Sequence variants of a nanobody designed against a bacterial thiamine-binding protein domain-containing protein

The target was a thiamine-binding protein domain-containing protein from bacteria.

Target sequence: MNCALALQTLPRVESDEEVVRIVDEVIAYIDSTGLEYYVGPFETTVEGDLEQIMEIIKFSQLKAIEAGAPSVSSYIKLVYSPEKHILTTDEKISKYHK

Starting nanobody, numbered sequentially rather than by an antibody scheme: QVQLVESGGGLVQPGGSLRLSCAASGFTFEDYAMTWVRQAPGKGPEWIATIWTNGSTDYADSTKGRFTISRDNAKNTLYLQMTSLKPEDTALYYCARVYKRGYYWLDKEYRGPGTQVTVSS

Predicted structure:
């Protein structure tokens, strides 16, 4: 694991009830990924590799819209800490090919 | 008790196909979203696909187009159809019941023991 996320999803809807419902659908998506996560009072934290974390950020936006929000704002904190050399997709293919 | 049991894994050559099954018992299957996750040795879990209670599906970018998630609520069974298999698909594949938000203090993540898929020439 080389990446940590703190995500607060803020769907732009008119009622607190709709905010809670939509945020719950985002959390269900995060749970479905099998990554380790924690639901806090303001944000959900997730641990994974960078590519997995970016996928979660993307799908969390999509789930909020699919759930009925006309738009969504998010607060995102991201910690990226490669343990060793982390290759780009191009570097994985070309530079270390045996 | 809640039980999930996967089957259908095995050894397959590159380019081959497999269909995994997940038999569910001990809960009202149709009320829960279900998901497939895989784990290769020395790696963390990798999400594959989720099927929601309304029948909609989401796929990880890495498996979209090659894998198909489906469910049969009458048989309490979840499926994963895999095609165009590659050596990098070698992993333990397990199904899991997606946590319901309204019951998070009572529900725990439930997953099966997994079924091994090995793609090798």
């Amino acid at each position: 694991m080389n990446c940590a996320l703190a995500l607060q999803t803020l769907p732009r809807v008119e009622s607190d009830e709709e905010v809670v419902r939509i945020v719950d659908e985002v959390i269900a998506y995060i749970d479905s990924t099998g990554l380790e996560y924690y639901v806090g009072p303001f944000e959900t934290t997730v641990e994974g590799d960078l590519e997995q974390i970016m996928e979660i950020i993307k799908f969390s936006q999509l789930k909020a819209i699919e759930a009925g929000a006309p738009s969504v704002s998010s607060y995102i904190k991201l910690v990226y800490s490669p343990e060793k050399h982390i290759l780009t997709t191009d570097e994985k293919i070309s530079k270390y090919h045996k | 008790q809640v039980q999930l049991v996967e089957s259908g894994g095995g050894l397959v050559q590159p380019g081959g196909s497999l269909r995994l099954s997940c038999a569910a018992s001990g809960f009202t299957f149709e009320d829960y979203a279900m998901t497939w996750v895989r784990q290769a040795p020395g790696k963390g879990p990798e999400w594959i696909a989720t099927i929601w209670t309304n029948g909609s599906t989401d796929y990880a970018d890495s498996t979209k187009g090659r894998f198909t998630i489906s469910r049969d609520n009458a048989k309490n069974t979840l499926y994963l159809q895999m095609t165009s298999l590659k050596p990098e698909d070698t992993a333990l594949y397990y199904c899991a019941r997606v946590y319901k938000r309204g019951y998070y203090w009572l529900d725990k993540e439930y997953r099966g023991p997994g079924t091994q898929v090995t793609v090798s020439s």

All structures and all differences in binding described here were computed, not measured.

The first mutant carried R101P in CDR3 of the binder, where the arginine had only grazed target D24. Its predicted binding was far stronger than that of the starting design, and it became the reference, the best design so far, on which further changes were made and judged. P101 rested against target D24, E25 and A28. The compact ring probably fitted this helical surface better than a long, flexible side chain, and may also have stiffened the loop.

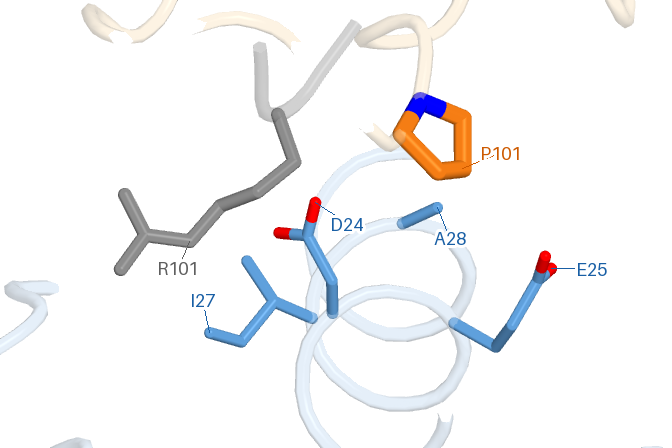
R101P beside target D24, E25, I27 and A28, with the old side chain in gray, the new one in orange and target residues in blue. Only one of the repeated predictions is pictured each time, with dashes for its possible hydrogen bonds; the text goes by what most predictions agree on, which may be fewer bonds.

T35R+T50N replaced two binder threonines, in CDR1 and CDR2, that both touched and hydrogen-bonded to target S32, T35 through the serine's backbone. Predicted affinity was greatly reduced, and the reference was kept. No reliable bound structure emerged. The space around the serine may be too tight for larger side chains, although the effects of the two changes could not be separated.

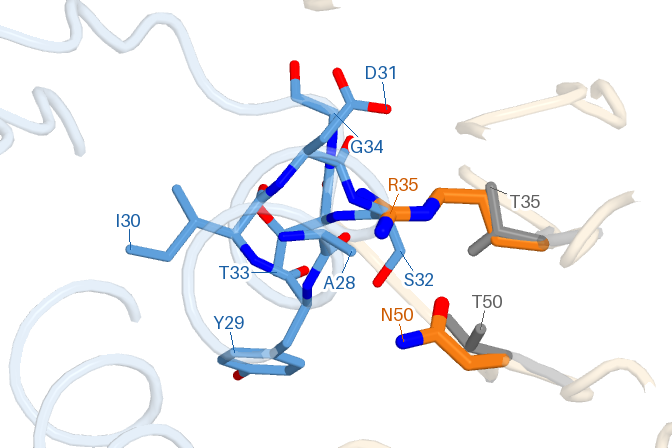
T35R+T50N superimposed on the reference pose, with target residues A28 to G34.

P101H exchanged the CDR3 proline, which lay against target D24, E25 and A28, for histidine. Carrying it, the binder was predicted to be severely impaired, so proline stayed. H101 touched and hydrogen-bonded to target D24 alone, while binder Y104 gained contact with target V39. These gains apparently did not make up for proline's broader fit along the helix or its restraint of the backbone.

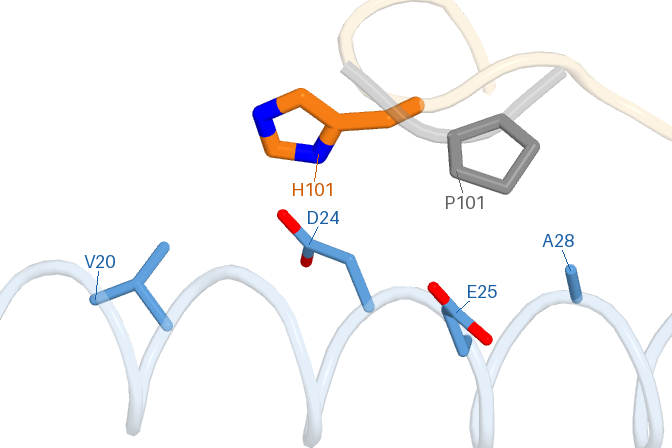
P101H with target V20, D24, E25 and A28.

D58M removed a CDR2 aspartate that touched target F59 and formed a salt bridge with target K63, but also sat near the like charge of target E66. Modeling suggested that the binder gained affinity, and this mutant became the reference. M58 lay against target Y29 and F59; elsewhere, binder V98 gained contact with target D31 and binder P101 lost contact with target A28. Covering two aromatic rings and removing a repulsion probably outweighed the lost salt bridge.

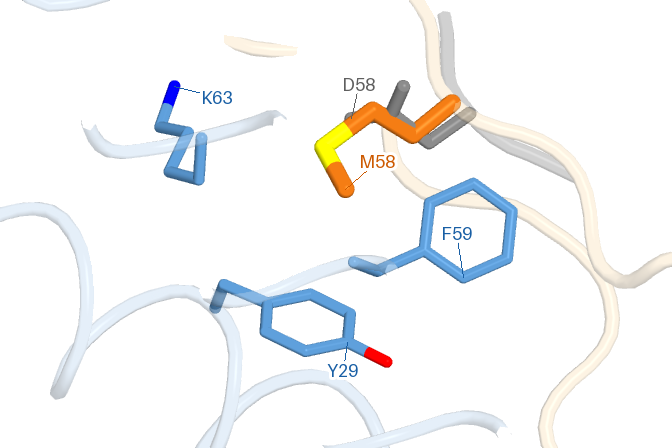
D58M with target Y29, F59 and K63.

G102N added a side chain to a CDR3 glycine that only brushed target D24. The computed verdict was poorer binding, and the change was dropped. N102 found no lasting partner, and binder V98 lost its contact with target D31. Glycine permits backbone shapes that are more costly for other residues, and the loop may have needed that freedom next to P101.

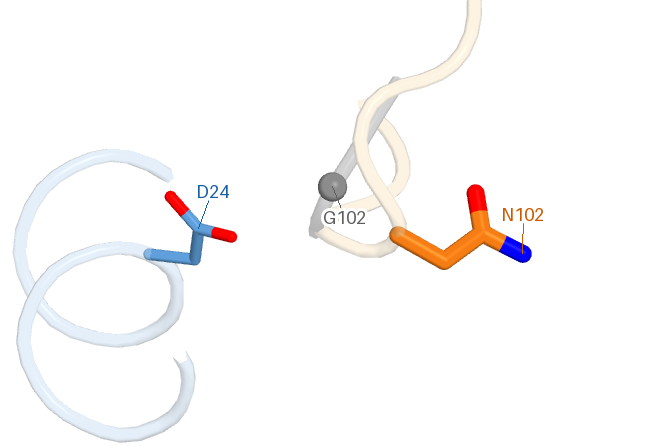
G102N with target D24.

M58I put isoleucine in place of the CDR2 methionine lying against target Y29 and F59. Introducing it sharply decreased predicted affinity, and methionine was retained. The mutant could not be placed on the target with confidence. Hydrophobicity alone therefore seemed insufficient here: isoleucine branches close to the backbone and may lack the reach and flexibility needed to meet both rings.

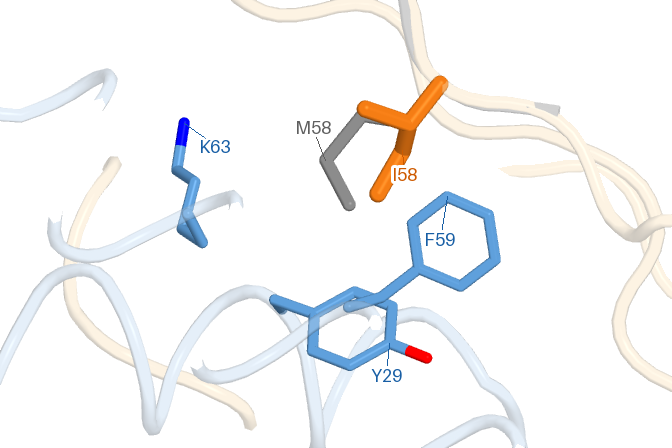
M58I superimposed on the reference pose, with target Y29, F59 and K63.

N54D+W105R altered a CDR2 asparagine in marginal contact with target E66 and a CDR3 tryptophan with no stable target contact. This mutant's predicted binding was stronger than that of the reference, and both changes were carried forward. R105 formed a salt bridge with target D31 and a hydrogen bond to the backbone of target L35; it also lay against target Y37 and hydrogen-bonded to it through its own backbone. D54 made no steady contact. The contacts point to the arginine as the likelier contributor, but neither change was tried alone.

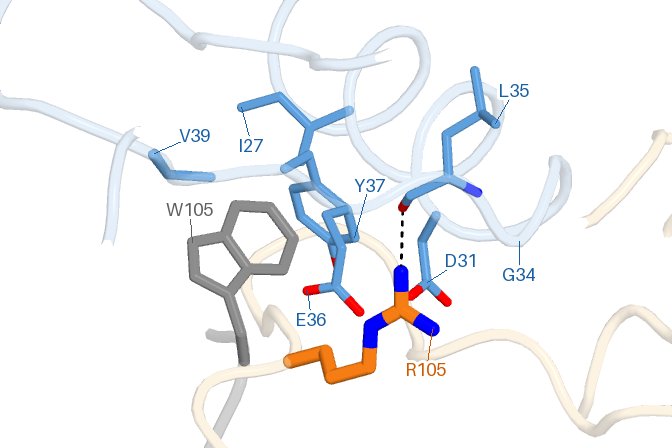
W105R with target I27, D31, G34 to Y37, and V39.

G102R placed arginine at the CDR3 glycine that skimmed target D24. Modeled affinity was reduced, leaving the reference as it was. R102 did not engage the target steadily, and contacts were lost between binder P45, P101 and Y104 and target L35, E25 and V39, respectively. As with asparagine, a side chain here seemed to disturb other parts of the interface while adding nothing of its own.

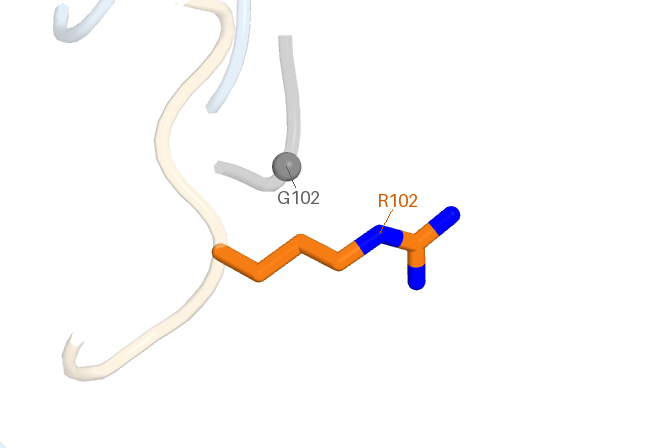
G102R with the reference binder superimposed on the mutant's pose and no target residue near enough to draw.

T50H+M58W enlarged two CDR2 residues, the threonine hydrogen-bonded to target S32 and the methionine against target Y29 and F59. With this pair, the binder was predicted to be much impaired relative to the reference, and neither change was kept. No dependable model of the complex was obtained. Either ring could have crowded the target's helices, so the loss could not be assigned to one of them.

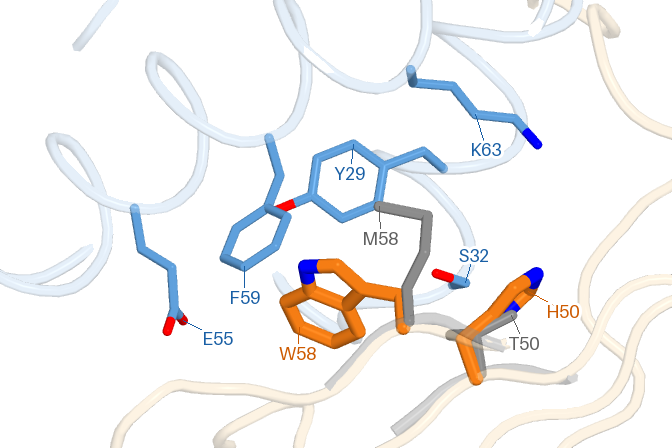
T50H+M58W superimposed on the reference pose, with target Y29, S32, E55, F59 and K63.

R97Y+Y104F changed two CDR3 residues: R97 scarcely reached target D31, whereas Y104 rested on target Y37 and V39. Modeling suggested a large loss of affinity, and the reference stood. The binder shifted on the target, neither new residue held a steady contact, and binder Y99 and P101 no longer packed against target D31 and E25, respectively. The arginine, the tyrosine hydroxyl or both may have helped hold CDR3 in shape.

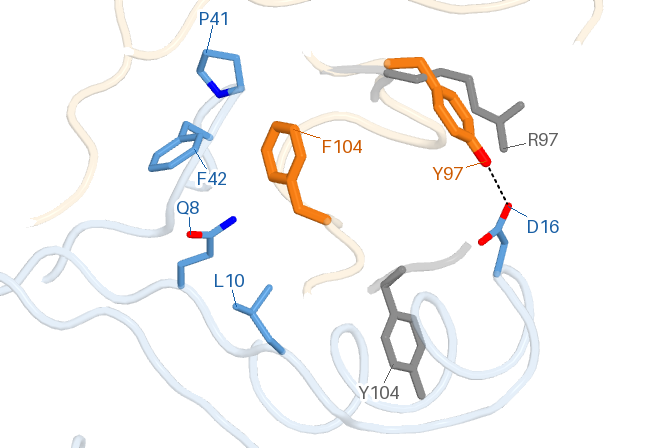
R97Y+Y104F with the reference binder superimposed on the mutant's pose, showing target Q8, L10, D16, P41 and F42.

M58W+V98Q replaced the CDR2 methionine facing target Y29 and F59, together with a CDR3 valine seated on target A28, D31 and S32. The computed verdict was far worse binding, and the pair was discarded. The binding geometry was left uncertain. Tryptophan may have been too bulky and glutamine too long and polar for their sites, but neither was examined on its own.

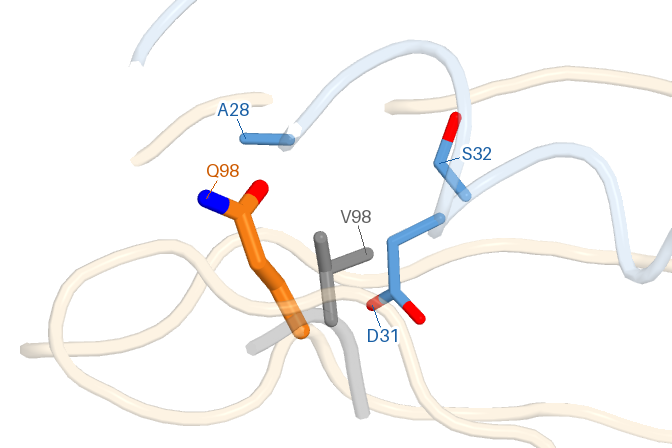
V98Q superimposed on the reference pose, with target A28, D31 and S32.

R97F changed only the CDR3 arginine at the edge of target D31. Introducing phenylalanine greatly decreased predicted affinity, so arginine was retained. No trustworthy placement was found, and the arginine's faint contact did not explain so large an effect. A role in supporting the loop, or a longer-range attraction to this acidic surface, would fit both this mutant and the one containing R97Y.

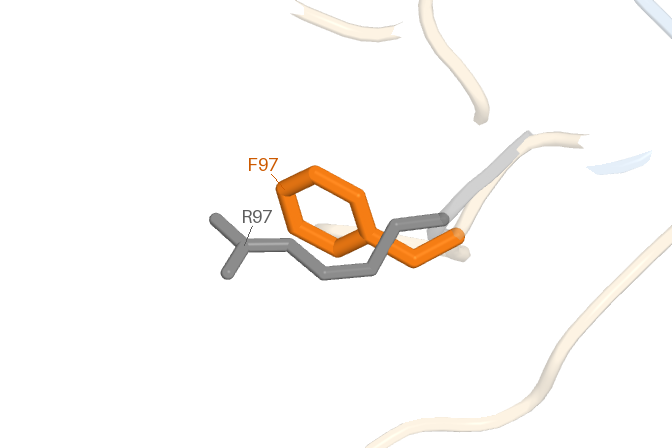
R97F superimposed on the reference pose, with no target residue near enough to draw.

M58Y put an aromatic ring in place of the CDR2 methionine that touched target Y29 and F59. This mutant's predicted binding was far weaker than that of the reference, and it was set aside. Its position on the target could not be established. Although aromatic rings often pack well together, this result and M58I suggested that the site suited a slender, flexible chain better than a rigid or branched one.

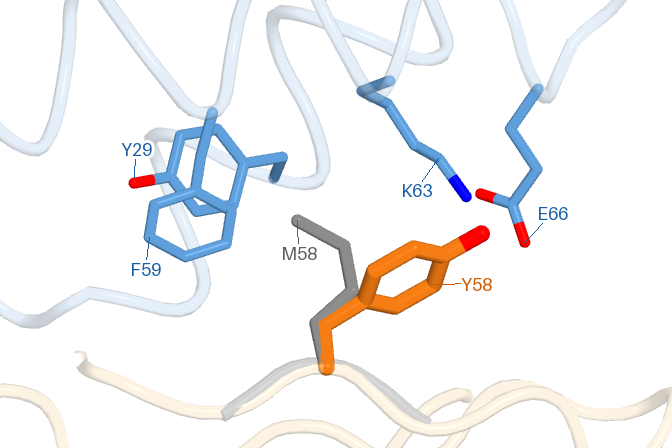
M58Y superimposed on the reference pose, with target Y29, F59, K63 and E66.

T35L replaced the CDR1 threonine that touched target S32 and hydrogen-bonded to its backbone. Expected affinity was sharply reduced, and threonine stayed. Modeling gave no convincing complex. Leucine is larger and has no hydroxyl, so it probably gave up the hydrogen bond while crowding the serine. Similar crowding would fit the earlier mutant containing T35R.

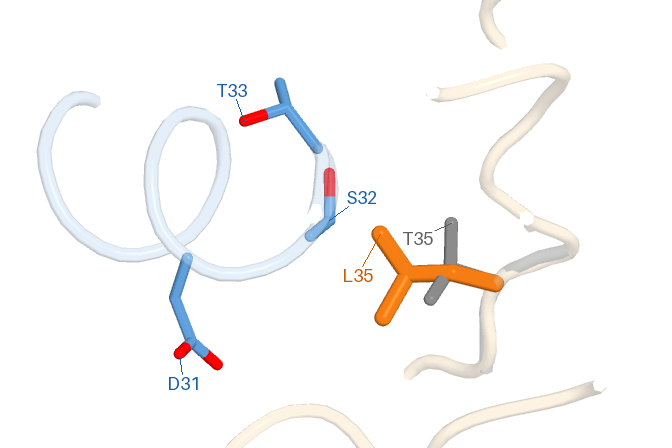
T35L superimposed on the reference pose, with target D31, S32 and T33.

V98G removed the CDR3 side chain that sat on target A28, D31 and S32. Without it, the binder was predicted to be heavily impaired, and the change was not adopted. No bound arrangement could be assigned with confidence. Glycine probably left a gap against the helix and may have loosened the start of the loop.

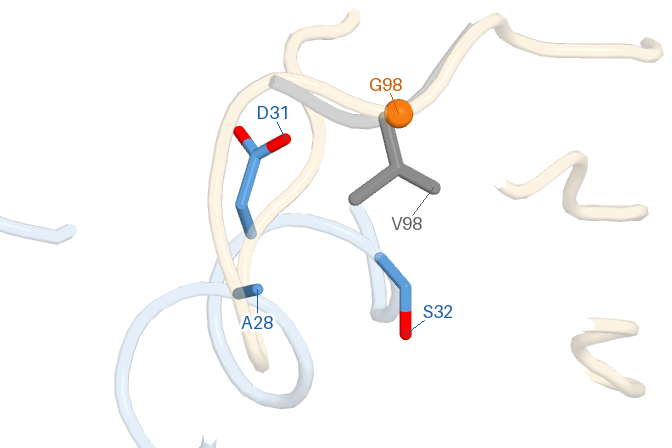
V98G superimposed on the reference pose, with target A28, D31 and S32.

W52S+G102S substituted serine for both the CDR2 tryptophan spanning target A28, Y29 and K63 and the CDR3 glycine that lightly touched target D24. Modeling suggested that the binder lost much of its affinity, and the reference was unchanged. The complex could not be modeled reliably. Losing the broad tryptophan ring was a plausible cause, but other changes at G102 had also been unfavorable, so both may have contributed.

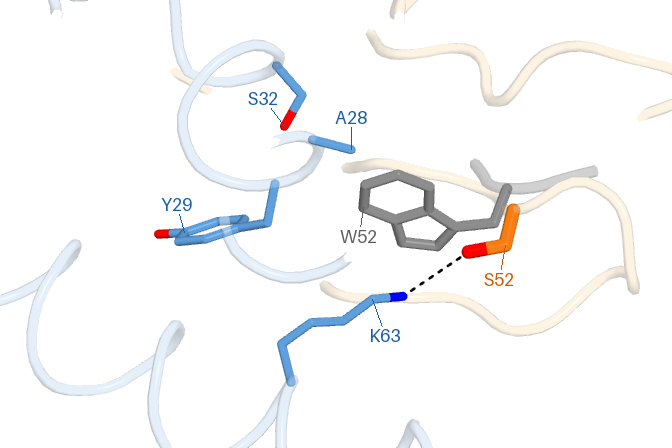
W52S with target A28, Y29, S32 and K63.

The best design overall carried N54D+D58M+R101P+W105R. It was predicted to bind far better than the starting nanobody, and its interface was modeled with confidence.

Final sequence: QVQLVESGGGLVQPGGSLRLSCAASGFTFEDYAMTWVRQAPGKGPEWIATIWTDGSTMYADSTKGRFTISRDNAKNTLYLQMTSLKPEDTALYYCARVYKPGYYRLDKEYRGPGTQVTVSS

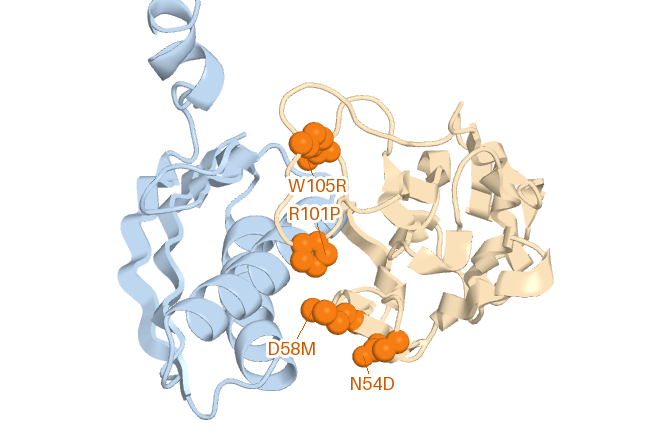
The whole final complex, with the target in pale blue, the binder in pale orange and side chains that differ from the start as orange spheres.

Taken together, the predictions favored a binder that fitted closely along the target helix from D24 to T33. This called for small hydrogen-bonding side chains at binder T35 and T50 around target S32, a compact hydrophobic one at V98, and proline at position 101 against target D24 and E25. Target Y29 and F59 were best met by flexible, unbranched methionine at binder position 58, alongside the broad rings of W47 and W52. Binder Y104 covered target Y37 and V39, and arginine at position 105 linked target D31, L35 and Y37, although its benefit was seen only together with N54D. Binder P45, W47, D61 and Y99 also made interface contacts, but were never varied.

The predictions argued against larger residues around target S32, branched or aromatic residues at binder position 58, removal of the V98 side chain, and aromatic replacements for R97. They also favored keeping glycine at position 102. R97 and G102 hardly touched the target, yet replacing either weakened predicted binding, so sparse contact did not mean that a position was free to change.